The target is a hemerythrin-like domain-containing protein from a Gammaproteobacteria bacterium: MSDFFVVDPAQVPSIAVASMDATHHEEIEVVNEIGRLIKAGQAGKLDREALQAKLDEWIEHTRRHFAHENRLMEEANFAAYGVHSHEHTMVLARLELACKAWQTTGDLDALADYVLVHWPEWFRGHVASMDTMTALYLSRQGVE

The starting design is a 64-residue minibinder: MSEEIKKLLRMMKEAVDKADEAVEKIINGDSDDIEEYLDEIFEYVILIMMLRYKIERLIKRLLQ

This is the structural model for those sequences.
């Protein structure tokens, strides 16, 4: 179980802005722990309080993650700021809705579907596309 | 074609127009600003690529 990954950190592409890279790896650590708590719960060992605490940590980290990237783009007057920041808004709303649905229903399998399937599919695609392209532009502007 | 895809395509058309304007400024002899206009072109190419990515995801969902 300690080797279980929602996202394998070795498979996350390096991108050209170190602060964005660092934030991605911090978020993966949080999500991988949530994944372990969910797997344990599906096996009959649900620690509801630990899972809820880690979900709250994940939402807060995601808010900081997206605010950091949005600030870098906004300060650079990046033409794709609107497209990229809108993606952040939609994903944060999906995350908050999935966590709220868990709190309301206790449906662990629905939470697992979001955390283990849909979110990592989005995360890998987003990092490989929008974040990679944004980081290339920002690095040319001297952003670290 | 969905209204969301049409909106993204209009944004892509605007980005193409902006990149074209920057190319024209280089061609018309604004040589002191060439590096700056090349960076502007690069910026709009990135926006076009992001819009393409979003459109492809939407089309994929519609075909499912």
């Amino acid at each position: 179980m300690s080797d279980f990954f929602v996202v394998d950190p070795a498979q996350v592409p390096s991108i050209a802005v170190a602060s964005m890279d660092a934030t991605h790896h911090e978020e993966i650590e949080v999500v991988n722990e949530i994944g372990r708590l969910i797997k344990a719960g599906q096996a009959g060992k649900l620690d509801r309080e630990a899972l809820q605490a880690k979900l709250d940590e994940w939402i807060e980290h995601t808010r900081r993650h997206f605010a950091h990237e949005n600030r870098l783009m906004e300060e650079a007057n990046f033409a794709a700021y609107g497209v990229h920041s809108h993606e952040h808004t939609m994903v944060l709303a999906r995350l908050e809705l999935a966590c709220k649905a868990w709190q309301t229903t206790g449906d662990l399998d629905a939470l697992a579907d979001y955390v283990l399937v849909h979110w990592p599919e989005w995360f890998r695609g987003h990092v490989a596309s929008m974040d990679t392209m944004t980081a290339l532009y920002l690095s040319r502007q001297g952003v670290e | 074609m969905s209204e969301e895809i049409k909106k993204l395509l209009r944004m892509m058309k605007e980005a193409v127009d902006k990149a074209d304007e920057a190319v024209e400024k280089i061609i018309n002899g604004d040589s002191d600003d060439i590096e700056e206009y090349l960076d502007e072109i690069f910026e709009y190419v990135i926006l076009i690529m992001m819009l393409r990515y979003k459109i492809e995801r939407l089309i994929k969902r519609l075909l499912q």

The binder's second helix lies across a largely helical site. The target offers a hydrophobic patch of Phe78, Ala79, Ala80, Val83, Met130, Met133, Leu136 and Tyr137, flanked by the charged Glu87 and Arg140. Every structure and binding outcome here is computed, and none has been measured. Each variant is compared with the parent sequence, meaning the best design up to that point, and all changes are in the binder.

## Variant 1: F42M and M49I

The binder's Phe42 rests against target Leu136, Tyr137 and Arg140, while its Met49 touches target Met133. What happens when both become other hydrophobic residues?

Prediction: Affinity is essentially unchanged, and the parent stays. Met42 keeps Leu136 and Arg140 but misses Tyr137, and Ile49 still meets Met133. Both positions seem to accept a medium-sized nonpolar side chain.

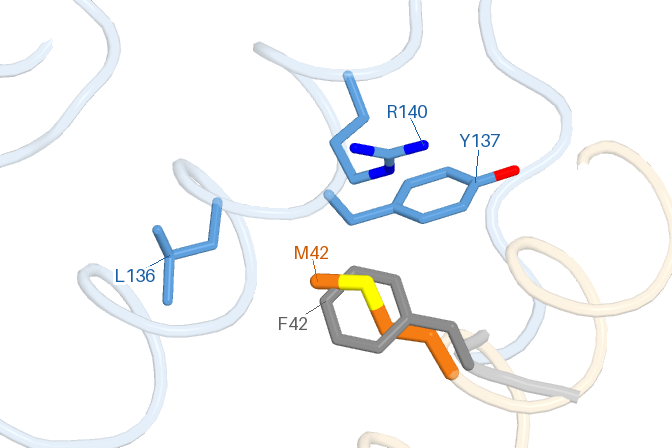
F42M beside target Leu136, Tyr137 and Arg140, with the old side chain gray, the new one orange and target residues blue. The close-ups each come from a single predicted structure, whose polar contacts are dashed; the text follows the consensus of the predictions, so the two can differ.

## Variant 2: E43D and M50A

Binder Glu43 touches target Phe78, Ala79 and Tyr137 and hydrogen-bonds to the Ala79 backbone. Binder Met50 lies among target Phe78, Ala80, Met130, Met133 and Thr134. What does shortening both do?

Prediction: A large loss, with no reliable placement of the binder. Alanine probably leaves a hydrophobic hollow unfilled, though the aspartate may share the blame.

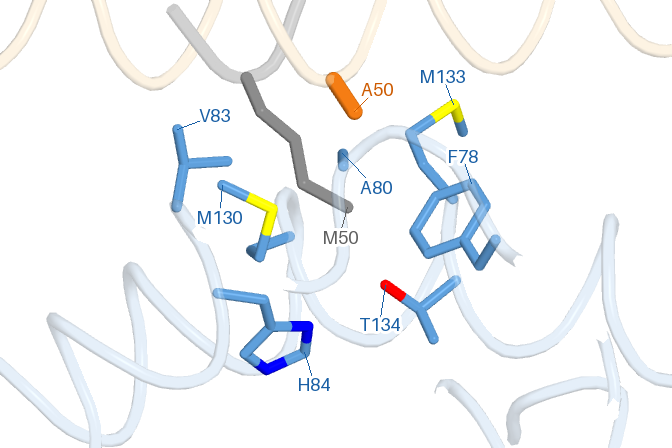
M50A among target residues including Phe78, Met130 and Met133.

## Variant 3: F42L and L51S

Binder Phe42 contacts target Leu136, Tyr137 and Arg140, and binder Leu51 leans on target Val83. How do a smaller hydrophobe and a small polar residue compare?

Prediction: Affinity increases, and both changes enter the parent sequence. Leu42 keeps only Leu136, and Ser51 scarcely reaches Val83. Elsewhere, binder Met11 now meets Val83, and binder Glu35 forms a salt bridge with target Arg140. Less bulk may let the helices settle differently, but neither change can be credited alone.

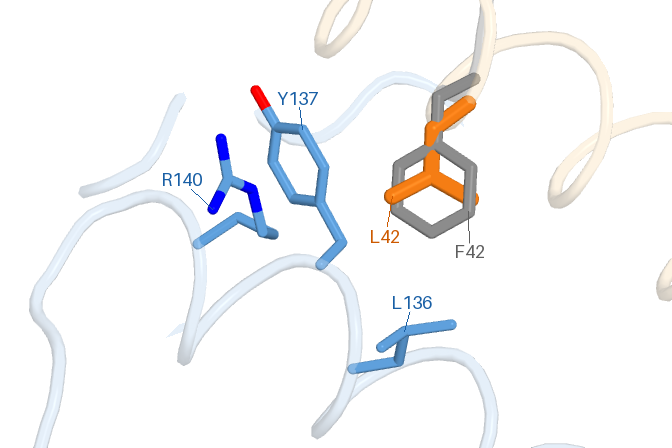
F42L near target Leu136, Tyr137 and Arg140.

## Variant 4: Y53W

Binder Tyr53 sits against target Ser129 and Met130. How does a larger ring fare there?

Prediction: The variant comes out behind. Trp53 adds contacts with target Glu87, Gly125 and His126, but binder Arg57 loses its salt bridge to Glu87. The indole may crowd that charged pair, so touching more of the target need not help.

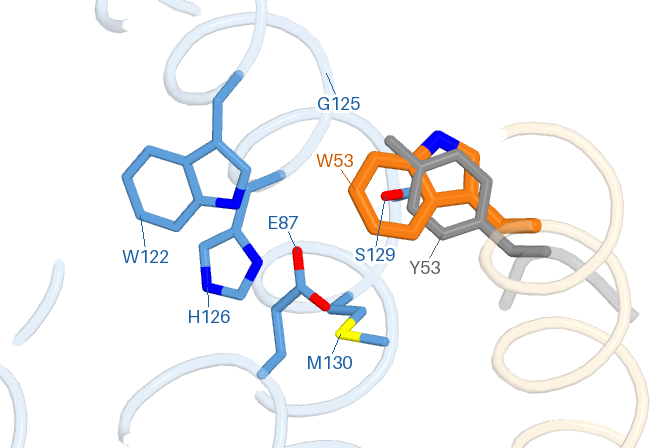
Y53W with target Glu87, Gly125, His126, Ser129 and Met130.

## Variant 5: E43R and L47I

Binder Glu43 contacts target Phe78, Ala79 and Tyr137, and binder Leu47 covers target Ala79 and Ala80. What follows from reversing the charge of one and moving the branch of the other?

Prediction: Affinity decreases sharply. Arg43 hydrogen-bonds to Tyr137 but gives up Phe78 and the bond to the Ala79 backbone, while Ile47 loses Ala80. A poorer fit against this target loop is the likely cause, and either change could be responsible.

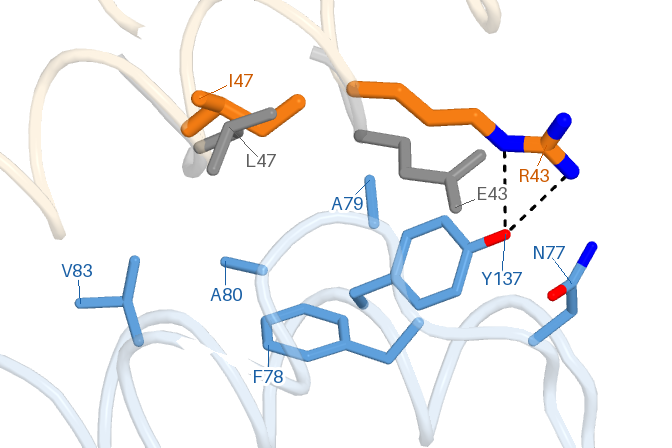
E43R and L47I by target Phe78, Ala79, Ala80 and Tyr137.

## Variant 6: L42Y and K54R

Binder Leu42 touches target Leu136. Binder Lys54 hydrogen-bonds to target His86 and pairs with target Glu87. What is the effect of enlarging both?

Prediction: The variant falls far behind. Tyr42 trades Leu136 for Tyr137 and Arg140, and binder Glu35 loses its bridge to Arg140. Arg54 keeps Glu87 but drops His86. The tyrosine may disturb the arrangement around Arg140, although the two effects cannot be separated.

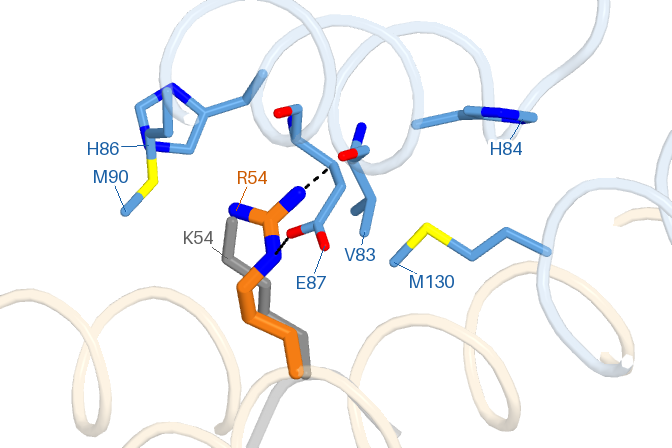
K54R near target His86 and Glu87.

## Variant 7: I46L and R61M

Binder Ile46 nestles against target Phe78, Met133 and Tyr137, whereas binder Arg61 has no lasting contact with the target. What comes of an isomer swap paired with the removal of a charge?

Prediction: A gain, and both changes are carried forward. Leu46 has the same partners, and Met61 stays off the target, so the contacts do not explain the result. Leucine's greater preference for helices could contribute.

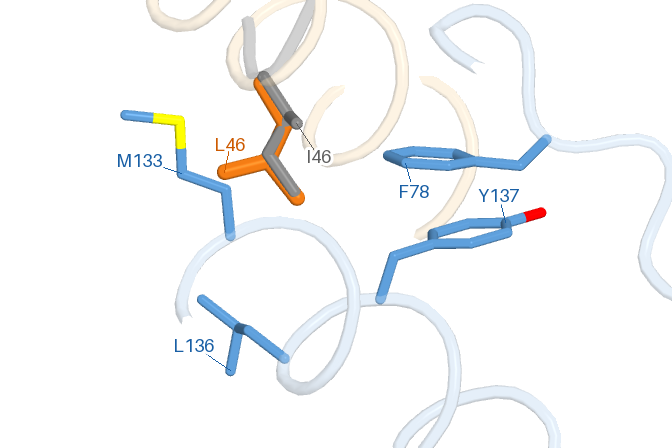
I46L with target Phe78, Met133, Leu136 and Tyr137.

## Variant 8: M50F

Binder Met50 is now surrounded by target Phe78, Ala80, Val83, His84, Met130 and Met133. How does an aromatic ring suit this hollow?

Prediction: Affinity drops steeply. Phe50 touches the same residues, but binder Leu8 parts from target Val83 and binder Leu42 from target Leu136. The rigid ring is probably too bulky and shifts the binder.

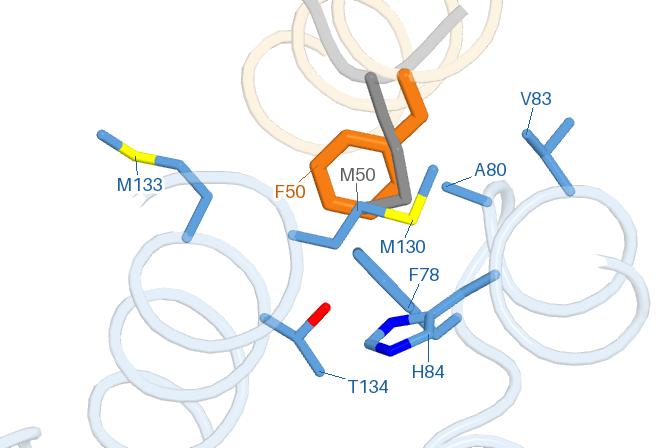
M50F amid target Phe78, Ala80, Val83, His84, Met130 and Met133.

## Variant 9: M49Y

Binder Met49 touches only target Met133. What does tyrosine do in its place?

Prediction: A large loss. Tyr49 still meets Met133, but binder Leu42 loses target Leu136 and binder Met50 loses target Val83. Since isoleucine was tolerated, the ring's size or its hydroxyl may be the trouble.

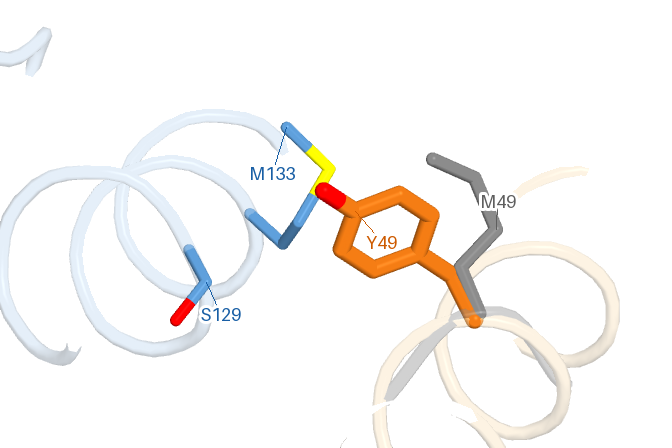
M49Y beside target Ser129 and Met133.

## Variant 10: D30E

Asp30, in a binder loop, makes no consistent contact with the target. Does a longer acid matter?

Prediction: The variant comes out level and is not kept. Glu30 has the same charge and also stays clear of the target.

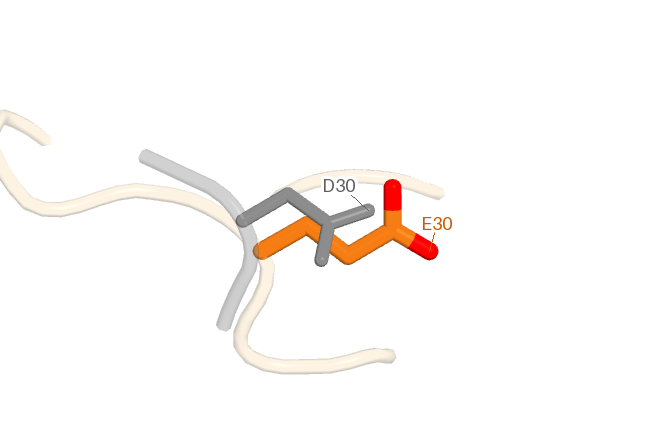
D30E, with no target residue near enough to show.

## Variant 11: L42Y and M50F

Binder Leu42 touches target Leu136, and binder Met50 fills the hollow between target Phe78 and Met130. How do these two aromatic changes behave together?

Prediction: Affinity decreases greatly, and the binder has no dependable modelled position. M50F was already costly alone, and tyrosine does not rescue it.

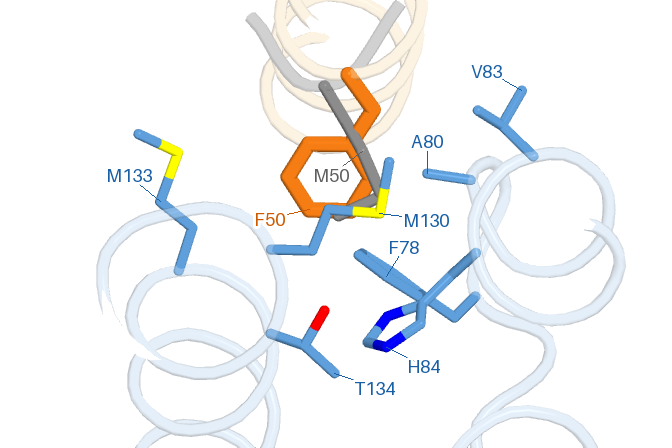
M50F with target residues including Phe78, Val83, Met130 and Met133.

## Variant 12: E43N

Binder Glu43 lies against target Phe78, Ala79 and Tyr137, hydrogen-bonding to Tyr137 and the Ala79 backbone. What does a shorter, neutral amide do?

Prediction: The variant comes out ahead and becomes the parent sequence. Asn43 keeps those interactions and adds a hydrogen bond to the backbone of target Asn77. Binder Leu42 also gains target Tyr137, and binder Tyr53 bonds to target Ser129. An amide can both donate and accept hydrogen bonds at short reach, which likely suits this loop better than aspartate, glutamate or arginine.

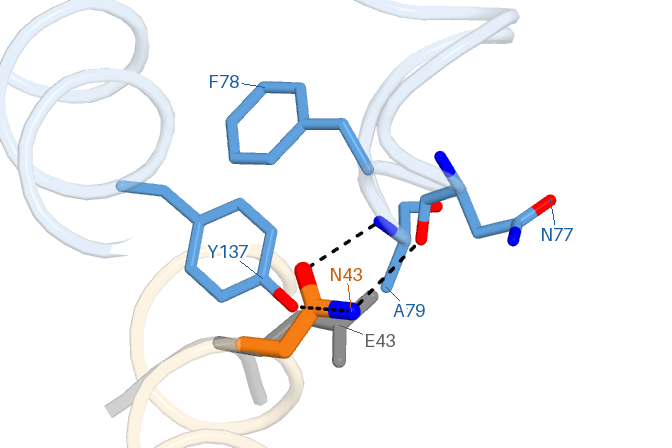
E43N with target Asn77, Phe78, Ala79 and Tyr137.

## Variant 13: L47F

Binder Leu47 covers target Ala79 and Ala80. How does phenylalanine compare?

Prediction: Affinity holds steady, so leucine stays. Phe47 covers the same alanines, while binder Lys54 gains contact with target Val83 and binder Met11 loses it. This spot seems open enough for a ring.

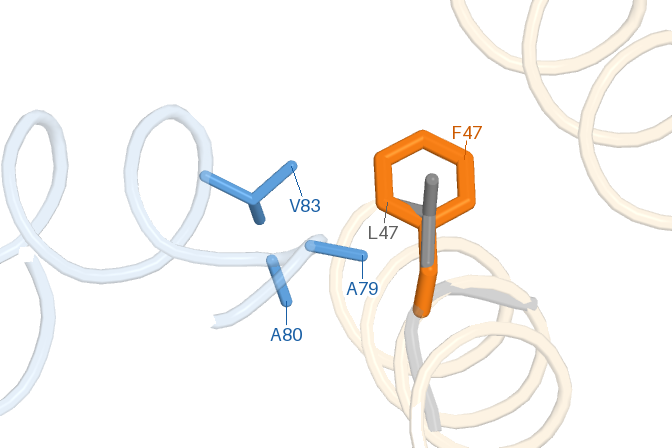
L47F over target Ala79, Ala80 and Val83.

## Variant 14: K6V and M50I

Lys6, in the binder's first helix, has no regular target partner, while binder Met50 occupies the hydrophobic hollow. What happens with branched residues at both?

Prediction: Neither gain nor loss, and the parent stands. Val6 remains off the target. Ile50 keeps all of methionine's partners except target His84, though binder Arg57 loses its bridge to target Glu87. Isoleucine is close to methionine in volume, which may be why it is tolerated.

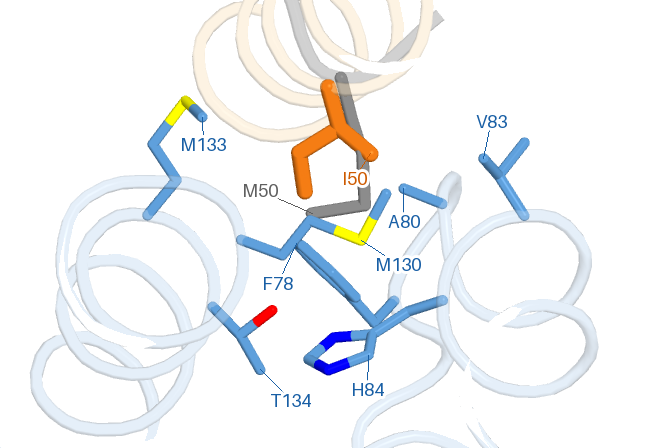
M50I among target Phe78, Ala80, Val83, His84, Met130 and Met133.

## Variant 15: E4R and R57L

Binder Glu4 just grazes target His86, and binder Arg57 forms a salt bridge with target Glu87. What results from reversing one charge and removing the other?

Prediction: The variant ties with the parent and is set aside. Arg4 hydrogen-bonds to His86, while Leu57 hardly reaches Glu87. The effects may cancel, or both may be minor.

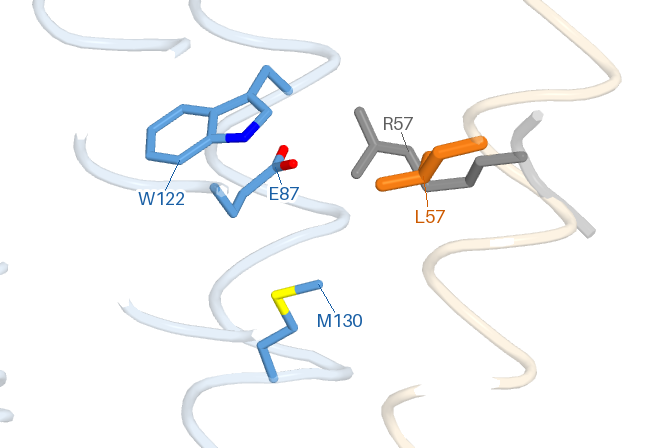
R57L near target Glu87, Trp122 and Met130.

## Variant 16: E4S

Binder Glu4 only brushes target His86. What does serine do here?

Prediction: No appreciable change, so glutamate remains. Ser4 has no persistent target contact, suggesting that this position contributes little.

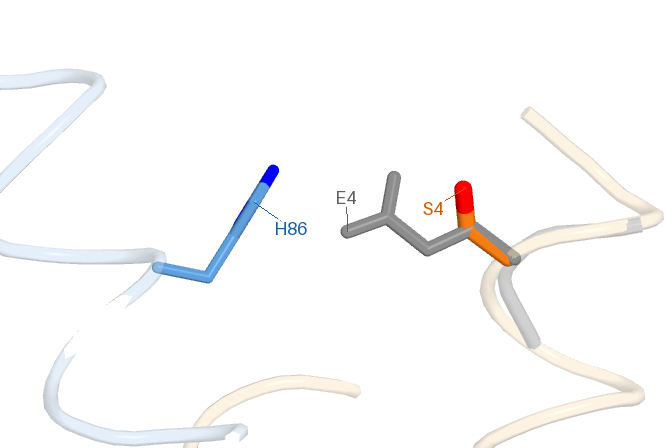
E4S near target His86.

## What this target wants

The best design is variant 12, which carries F42L, E43N, I46L, L51S and R61M. It comes out far ahead of the start in the prediction, with a confidently modelled interface.

Its sequence is: MSEEIKKLLRMMKEAVDKADEAVEKIINGDSDDIEEYLDEILNYVLLIMMSRYKIERLIKMLLQ

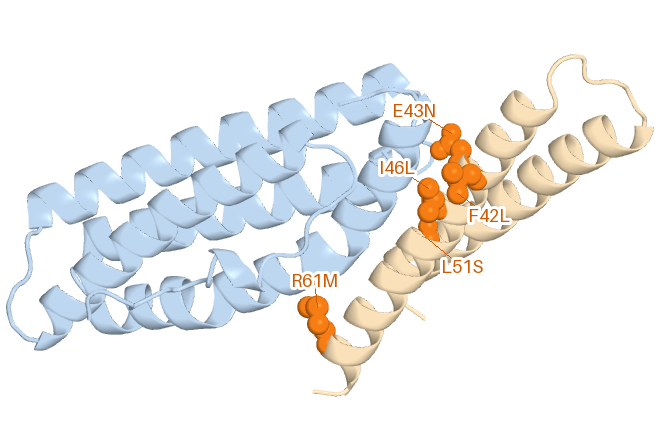
The final complex, with the target pale blue, the binder pale orange and side chains that differ from the start as orange spheres.

The predictions favor a helix with medium-sized aliphatic side chains along the hydrophobic patch. Binder position 50 takes methionine or isoleucine between target Phe78 and Met130, and position 49 takes either against target Met133. Leucine serves at binder positions 42 and 46, beside target Tyr137, though each arrived with another change. Position 47 accepts leucine or phenylalanine over target Ala79 and Ala80.

The clearest single predicted gain is asparagine at binder position 43, bonding to the target's loop backbone and Tyr137. At the edges, binder Glu35 and Asp39 pair with target Arg140, binder Tyr53 bonds to target Ser129, and binder Lys54 and Arg57 pair with target Glu87, although Arg57 appears replaceable.

The predictions argue against phenylalanine at binder position 50, tyrosine at 49 and tryptophan at 53. Alanine at 50, tyrosine at 42, aspartate or arginine at 43, isoleucine at 47 and arginine at 54 are also suspect, but were seen only in paired changes.